User: The target is a PemK-like, MazF-like toxin of a type II toxin-antitoxin system from Haloferacales.

Target sequence: MLLEQGAIIWAVDPFKDNGEGRPWLVIGNSEAPFHGEQYICLALTSKTYHDEALPLREDDYDDAPLSMQSHIMPWSVATIERKDIERYVTAVGRHPLEKALERLGRYIDIDD

Starting nanobody, numbered sequentially along the chain: EVQLVESGGGLVQAGGSLRLSCVASGIDVELRILAWYRQPPGNERDWVATIMHRKLEYADSVKGRFTVSRDNAKNTLYLQMNSLEPEDTATYYCWDFSKDIWGQGTLVTVSS

The two are predicted to dock like this:
């Protein structure tokens, strides 16, 4: 059983020392090594300090919207292990996923 | 510690119905990714259905006949099986995706 691309999950934040969870958007596809045991993800935030964050609108969700206004942080990449996934939350459609991947691609392109 | 205990299996005639229960402890079934699998005699374990919060998925072979539900107050996952066929004969297991923990199973036998 595999989580599909576009799923929003609640999982431990590997950048926090206290083991607290946060929401993550699954962006990794089935060709990634260890797919299913590990998932390439972008963090979500309810804060609006970042001009580069992508707001999620009600119609961006394929399932129920998140209760708080949320944004994708396309620079906040992590590999999340299956064992650290606490729960499934919801999912987004193709459009917000495409926008997030395009934005991430801009950040990891080769410098001039 | 996560534990899953299935019950409700038994002998039933083809065309009959049966409800299986999976009582969970150490987790909260409300938001967990949980699934039903079955192992027919002498065969490998087959996926039956998954519940991810409000999202339900079913194997094609059971779609329209089986329904997954839960009772959060009893911390219990259910599998309602209708229009049972001899091919549904198997040991049925519930499974927690993140912890990769199985119950001990409950045997369902469908006679012709």
């Amino acid at each position: 059983m595999l989580l599909e691309q576009g799923a929003i999950i609640w999982a431990v934040d590997p950048f926090k020392d206290n083991g607290e969870g946060r929401p993550w958007l699954v962006i990794g596809n089935s060709e990634a090594p260890f797919h299913g045991e590990q998932y390439i993800c972008l963090a979500l935030t309810s804060k609006t300090y970042h001009d580069e964050a992508l707001p999620l609108r009600e119609d961006d969700y394929d399932d129920a919207p998140l209760s708080m206004q949320s944004h994708i942080m396309p620079w906040s990449v992590a590999t999340i292990e299956r064992k650290d996934i606490e729960r499934y939350v919801t999912a987004v459609g193709r459009h917000p996923l495409e926008k997030a991947l395009e934005r991430l691609g801009r950040y990891i392109d080769i410098d001039d | 510690e996560v534990q899953l205990v299935e019950s409700g299996g038994g002998l039933v005639q083809a065309g009959g119905s049966l409800r299986l229960s999976c009582v969970a402890s150490g987790i909260d079934v409300e938001l967990r990714i949980l699934a039903w699998y079955r192992q027919p005699p002498g065969n490998e374990r087959d996926w039956v259905a998954t519940i991810m919060h409000r999202k339900l998925e079913y194997a094609d072979s059971v779609k329209g006949r089986f329904t997954v539900s839960r009772d959060n107050a009893k911390n219990t996952l259910y599998l309602q099986m209708n229009s049972l066929e001899p091919e549904d004969t198997a040991t049925y297991y519930c499974w927690d995706f993140s912890k990769d923990i199985w119950g001990q199973g409950t045997l369902v036998t469908v006679s012709s």

Advisor: All structures and binding outcomes here are computed predictions, not measurements.

User: What does Arg54Tyr do in the nanobody's CDR2?

Advisor: It ranks worse than the starting design. Arg54 only grazes the target's Asp63 and Ala64, and the tyrosine variant has no reliable pose. Such faint contacts do little to explain the loss.

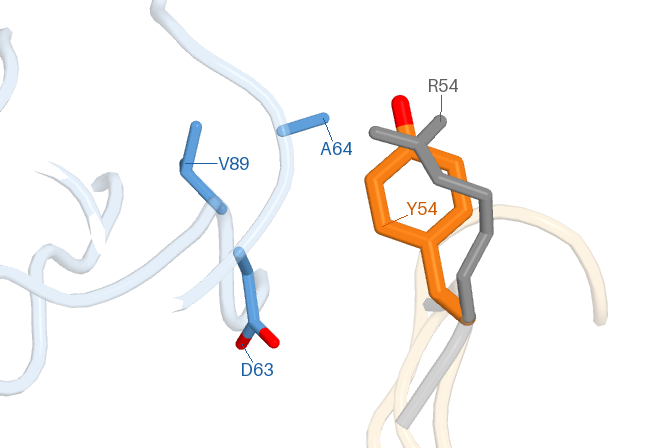
Arg54Tyr near target Asp63, Ala64 and Val89, with the old side chain gray, the new one orange and target residues blue. The close-ups each come from a single predicted structure, whose polar contacts are dashed; the description keeps to bonds found in a majority of the models.

User: What about Arg32Ile/Phe97Ile, in CDR1 and CDR3?

Advisor: The modelled interaction gets weaker. Arg32 hydrogen-bonds to the backbone of target Glu86, while Phe97 nestles among target Met1, Leu3, Tyr39 and Arg82, its backbone bonding to Arg82. The variant cannot be placed with confidence. Isoleucine offers neither a polar tip nor a broad ring, so either edit could be responsible.

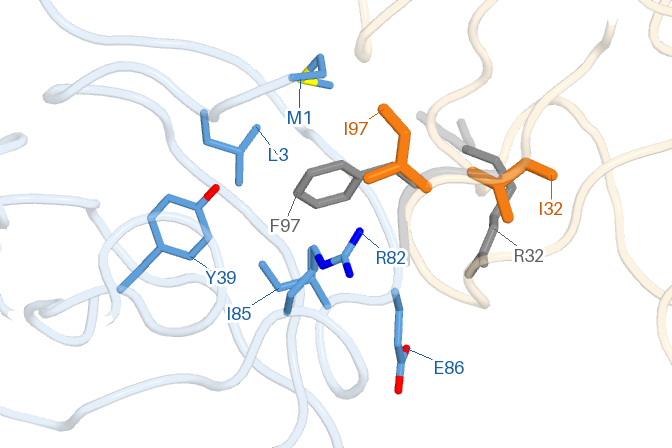
Arg32Ile/Phe97Ile laid onto the earlier design's pose, with target Met1, Leu3, Tyr39, Arg82, Ile85 and Glu86.

User: How does Ser98Ala in CDR3 fare?

Advisor: It brings a predicted loss. Ser98 hydrogen-bonds to the backbone of target Ile85, and with alanine the pose becomes uncertain. Only a hydroxyl is removed, which suggests that this bond matters.

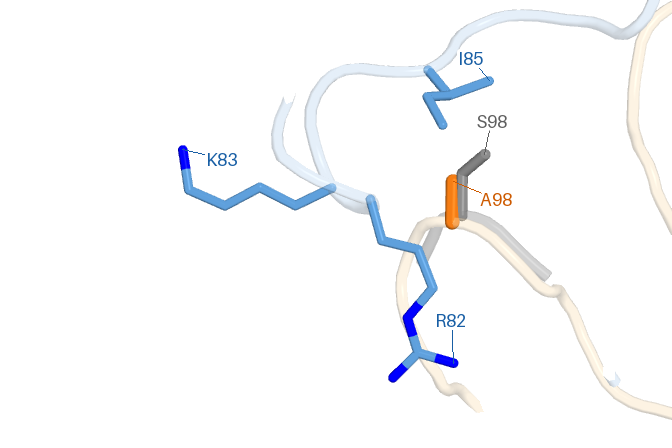
Ser98Ala beside target Arg82, Lys83 and Ile85.

User: And Arg54Val?

Advisor: This ranks worse too. Valine replaces the arginine that brushes target Asp63 and Ala64, and no dependable pose emerges. Losing a positive charge near the aspartate might matter in this design, but the evidence is thin.

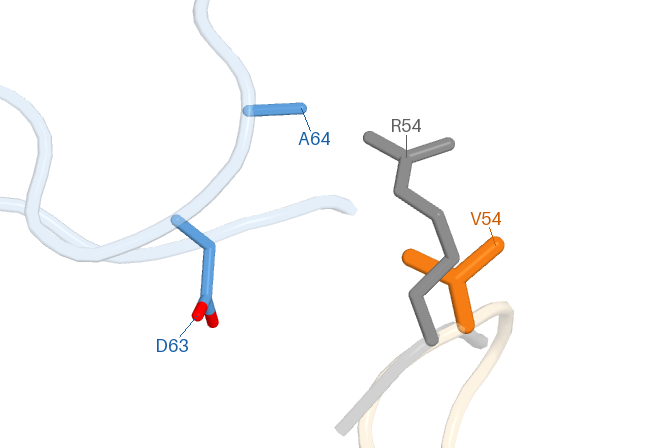
Arg54Val near target Asp63 and Ala64.

User: What happens with Glu57His in CDR2?

Advisor: The modelled interaction weakens. Glu57 lies close to target Glu4, so histidine should ease a repulsion between like charges. Yet the variant has no trustworthy pose, and the contacts do not say why.

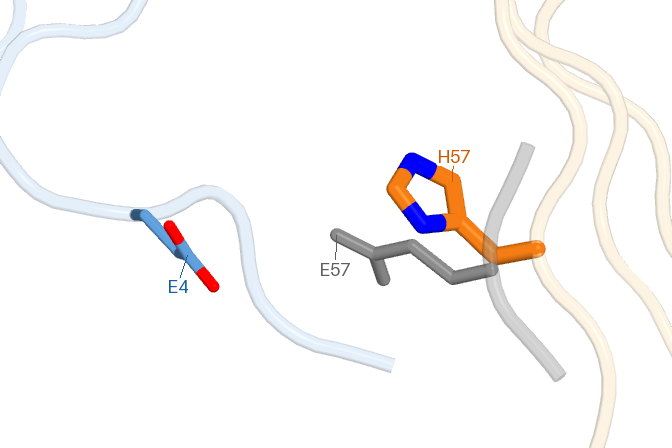
Glu57His near target Glu4.

User: What about the CDR2 pair Lys55Phe/Glu57Val?

Advisor: That is a predicted loss. Lys55 rests against target Tyr88, and Glu57 sits near target Glu4. Hydrophobic residues could in principle meet the ring and remove the repulsion, but the placement is unresolved and neither edit can be singled out.

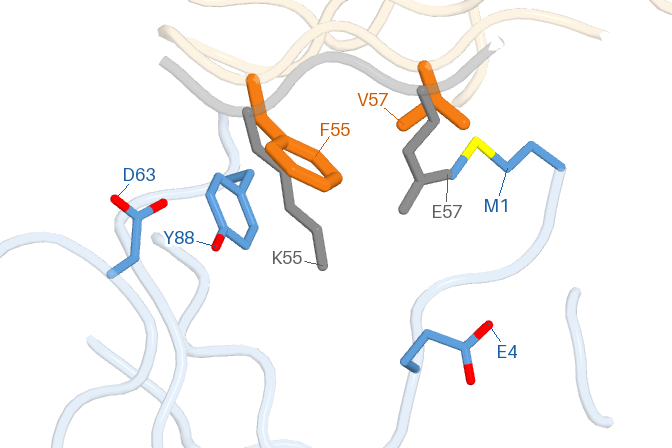
Lys55Phe/Glu57Val with target Met1, Glu4, Asp63 and Tyr88.

User: How does Phe97Arg/Ser98Met compare?

Advisor: It ranks worse, so the starting design remains the current lead. The ring among target Met1, Leu3, Tyr39 and Arg82 goes, as does the hydroxyl bonded to Ile85, and no convincing pose remains. A positive charge plausibly suits this largely hydrophobic pocket poorly, though the serine's loss could also account for the result.

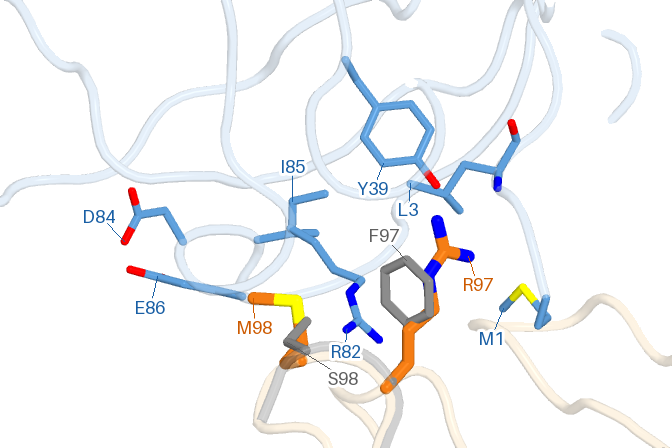
Phe97Arg/Ser98Met laid onto the earlier design's pose, with target Met1, Leu3, Tyr39, Arg82, Asp84, Ile85 and Glu86.

User: What comes of Leu31Phe/His53Gly, in CDR1 and CDR2?

Advisor: The modelled interaction gets stronger, and this becomes the current lead. Like leucine, Phe31 lies against target Arg87, but its backbone also bonds to the backbone of Tyr88 in the target's strand. His53 skimmed target Tyr88 and Val89, while glycine skims only Tyr88.

Elsewhere, binder Arg54 settles against target Ala64, Ser98 against Ile85, and Lys99 bonds to the backbone of Lys83. The nanobody may be seating more closely, though the credit cannot be divided between the edits.

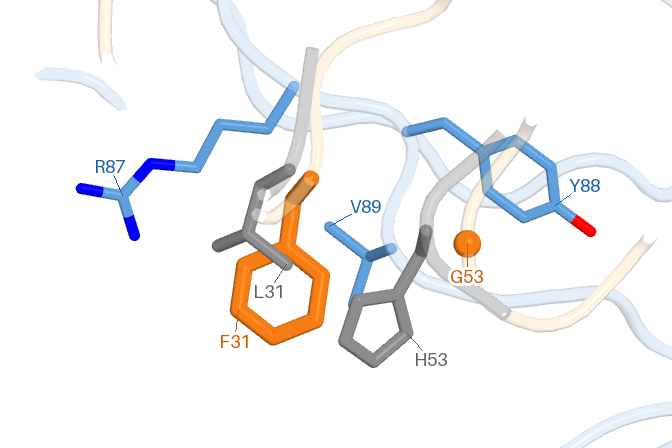
Leu31Phe/His53Gly beside target Arg87, Tyr88 and Val89.

User: From there, what does Phe31Ile/Arg32Leu do?

Advisor: It gives a large predicted loss. In the current lead, Phe31 engages target Arg87 and Tyr88, while Arg32 leans on Glu86 and bonds to its backbone. The variant's pose is uncertain. Leucine cannot form a side-chain hydrogen bond, a possible cause, but isoleucine may contribute.

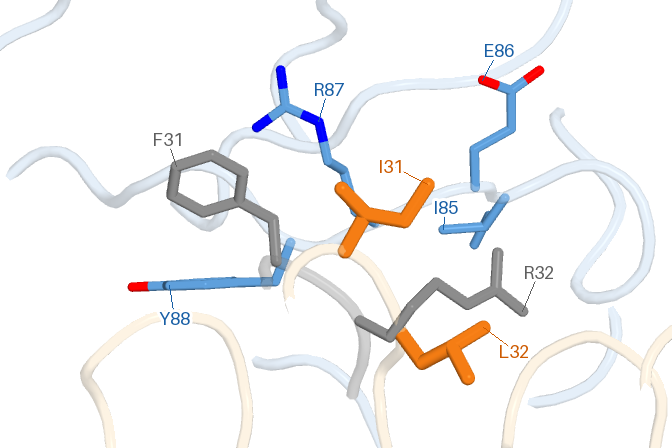
Phe31Ile/Arg32Leu along target Ile85, Glu86, Arg87 and Tyr88.

User: And Arg32Glu/Thr50Glu?

Advisor: The design ranks far worse. Arg32 holds target Glu86, and Thr50 in CDR2 touches target Met1. No reliable pose is found, but the edits would put one negative charge beside another glutamate and a second against a hydrophobic side chain. Either could be costly.

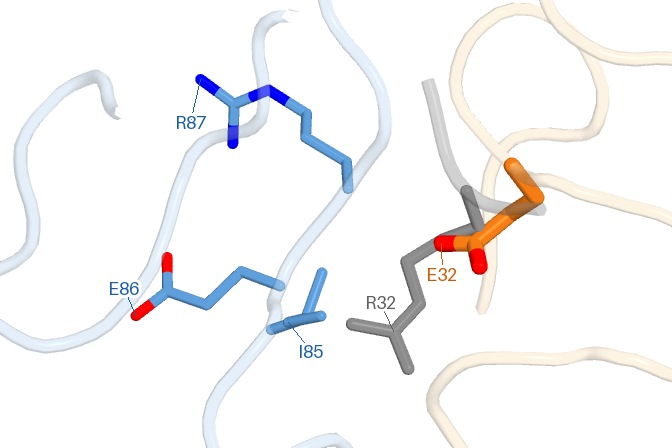
Arg32Glu near target Ile85, Glu86 and Arg87.

User: What does Ser98Tyr give?

Advisor: The modelled interaction becomes much weaker. Ser98 fits against target Ile85 and bonds to its backbone, whereas the tyrosine variant has no settled placement. Tyrosine carries its hydroxyl much farther out, on a bulky ring. Together with the alanine result, this suggests a need for both small size and a hydroxyl.

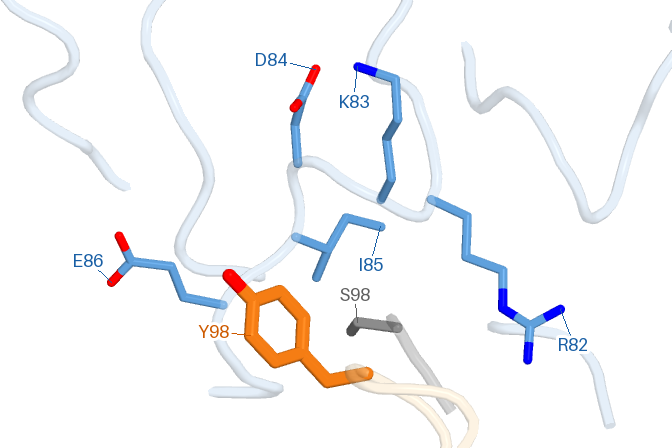
Ser98Tyr with target Arg82, Lys83, Asp84, Ile85 and Glu86.

User: How about Phe97Trp?

Advisor: It is a predicted gain and joins the current lead. Tryptophan keeps phenylalanine's contacts with target Met1, Leu3, Tyr39 and Arg82, including the backbone bond to Arg82. It also reaches Ile85 and hydrogen-bonds to the backbone of Met1. The larger ring probably fills the pocket better while supplying an NH donor that phenylalanine lacks.

Nearby, binder Ser98 gains a bond to the Arg82 backbone but no longer presses against Ile85, and binder Trp95 loses contact with Met1.

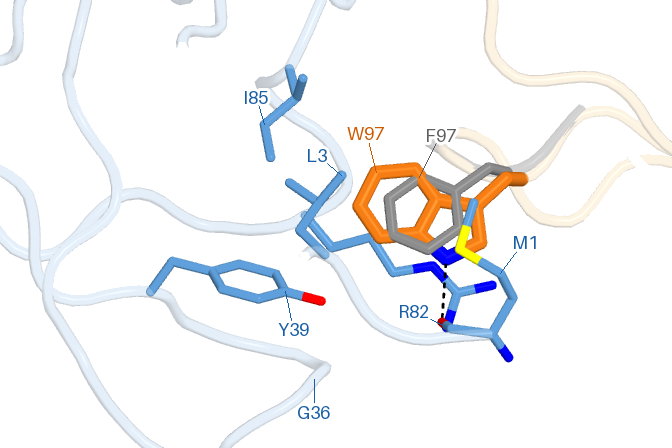
Phe97Trp among target Met1, Leu3, Gly36, Tyr39, Arg82 and Ile85.

User: What follows from Arg54Gln/Lys99Tyr?

Advisor: The pair ranks worse. In the current lead, Arg54 forms a salt bridge with target Asp63 and touches Ala64, while glutamine makes no lasting contact. Lys99 bonds to the backbone of target Lys83, which tyrosine only grazes. Polar contacts go at both sites, so the cause stays open.

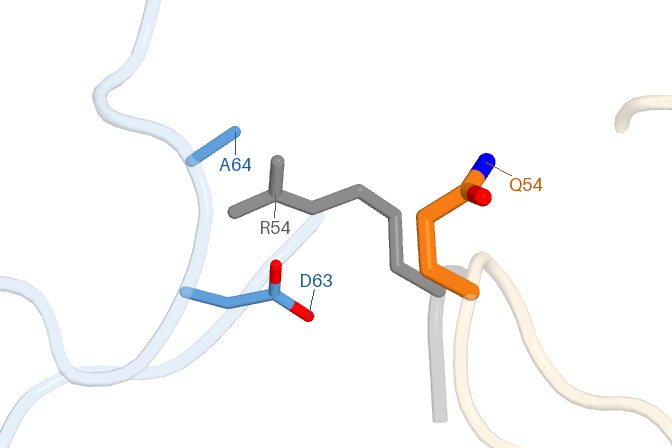
Arg54Gln near target Asp63 and Ala64.

User: What about Asp100Tyr in CDR3?

Advisor: It ranks about the same and is not kept. Asp100, which formed a salt bridge with target Arg82 at the start, hardly meets it in the current lead. Tyrosine lies against target Glu37 and Arg82 and hydrogen-bonds to both. These added contacts bring no clear predicted benefit, for reasons that are not evident.

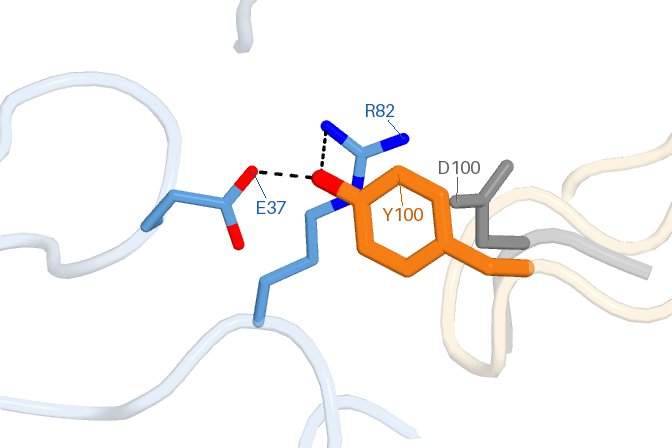
Asp100Tyr beside target Glu37 and Arg82.

User: How does Arg32Lys do?

Advisor: The modelled interaction gets weaker. Arg32 now lies along target Glu86, forms a salt bridge with it and bonds to its backbone. Lysine only brushes Ile85 and Glu86, and binder Ser98 loses its bond to the Arg82 backbone. Since the charge is unchanged, arginine's reach and broad hydrogen-bonding tip seem to be what count.

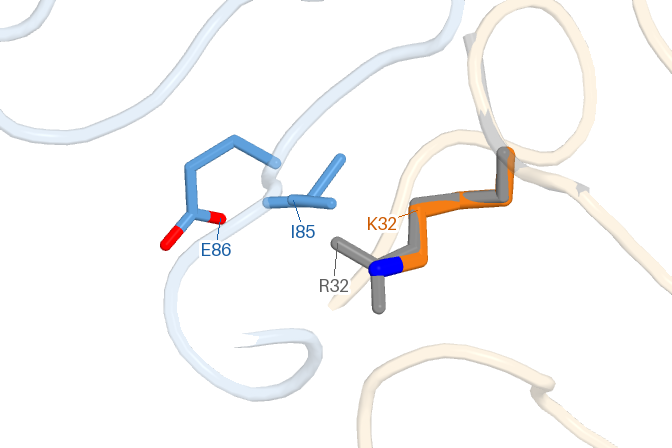
Arg32Lys beside target Ile85 and Glu86.

User: And Phe31Leu/Arg54Tyr?

Advisor: This is a large predicted gain, and both edits enter the current lead. The restored Leu31 keeps the contact with target Arg87 and the backbone bond with Tyr88, so that bond does not require phenylalanine. Tyr54 gives up arginine's salt bridge with target Asp63 and its contact with Ala64, and finds no steady partner.

These contacts do not explain the gain, and neither edit is isolated. Arg54Tyr alone ranked worse in the starting design, so its effect may depend on the surrounding sequence.

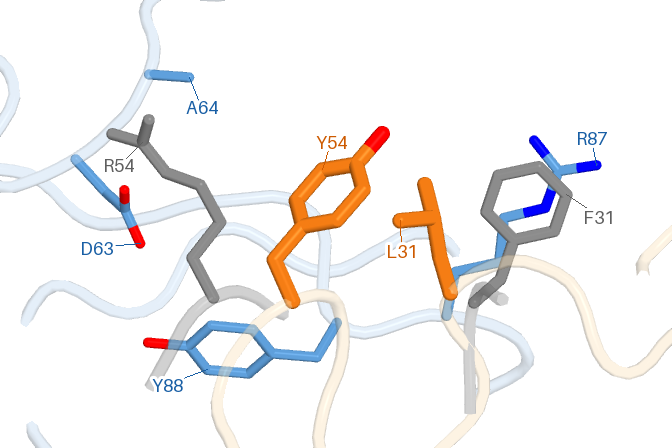
Phe31Leu/Arg54Tyr with target Asp63, Ala64, Arg87 and Tyr88.

User: What does Arg32Leu/Ser98Asn do?

Advisor: It ranks far worse. In the current lead, Arg32 bonds to the backbone of target Glu86, and Ser98 to the backbones of Arg82, Lys83 and Ile85. The variant cannot be positioned reliably. Leucine has no donor in its side chain, and asparagine may be too large for serine's niche, though their effects cannot be separated.

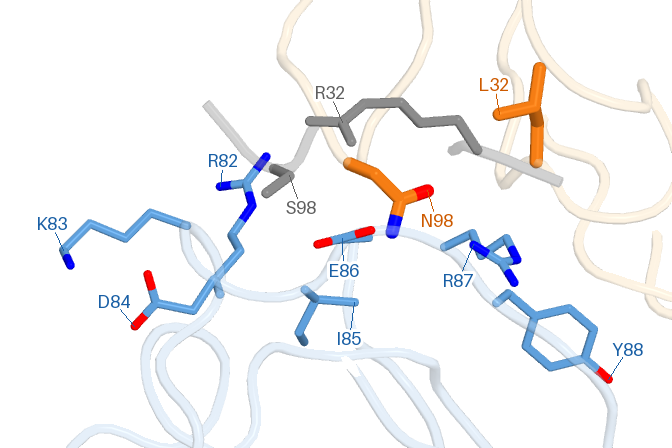
Arg32Leu/Ser98Asn along target residues Arg82 to Tyr88.

User: Which design is best overall?

Advisor: The one from the Phe31Leu/Arg54Tyr step. It ranks far better than the start and has a confidently predicted interface. Its net edits are His53Gly/Arg54Tyr/Phe97Trp.

Final sequence: EVQLVESGGGLVQAGGSLRLSCVASGIDVELRILAWYRQPPGNERDWVATIMGYKLEYADSVKGRFTVSRDNAKNTLYLQMNSLEPEDTATYYCWDWSKDIWGQGTLVTVSS

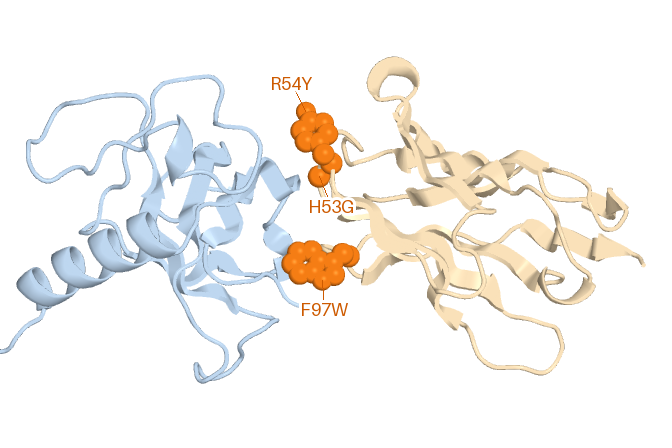
The whole final complex, with the target pale blue, the binder pale orange and side chains that differ from the start as orange spheres.

User: What does this target want from a binder?

Advisor: The predictions favor a large aromatic side chain at binder position 97, with tryptophan the best of those tried. It fills the pocket of target Met1, Leu3, Tyr39, Arg82 and Ile85 and bonds to the Met1 backbone.

They also favor hydrogen bonds to the target's backbone where a short helix leads into a strand. The binder's small Ser98 meets Arg82, Lys83 and Ile85, Lys99 meets Lys83, and Arg32 meets Glu86. Leu31 bonds through its own backbone to Tyr88 while resting against Arg87. The hydrophobic Ile33 and Met52 cover target Met1 and Tyr88, although neither was varied.

The predictions argue against replacing binder Arg32, even with lysine, and against removing the hydroxyl or adding bulk at position 98. Aliphatic or charged residues at 97 also look unpromising, though they were tried only alongside other edits. Removing the like charge at 57 and adding contacts at 100 bring no predicted gain, and the best-ranked design does without a salt bridge at 54.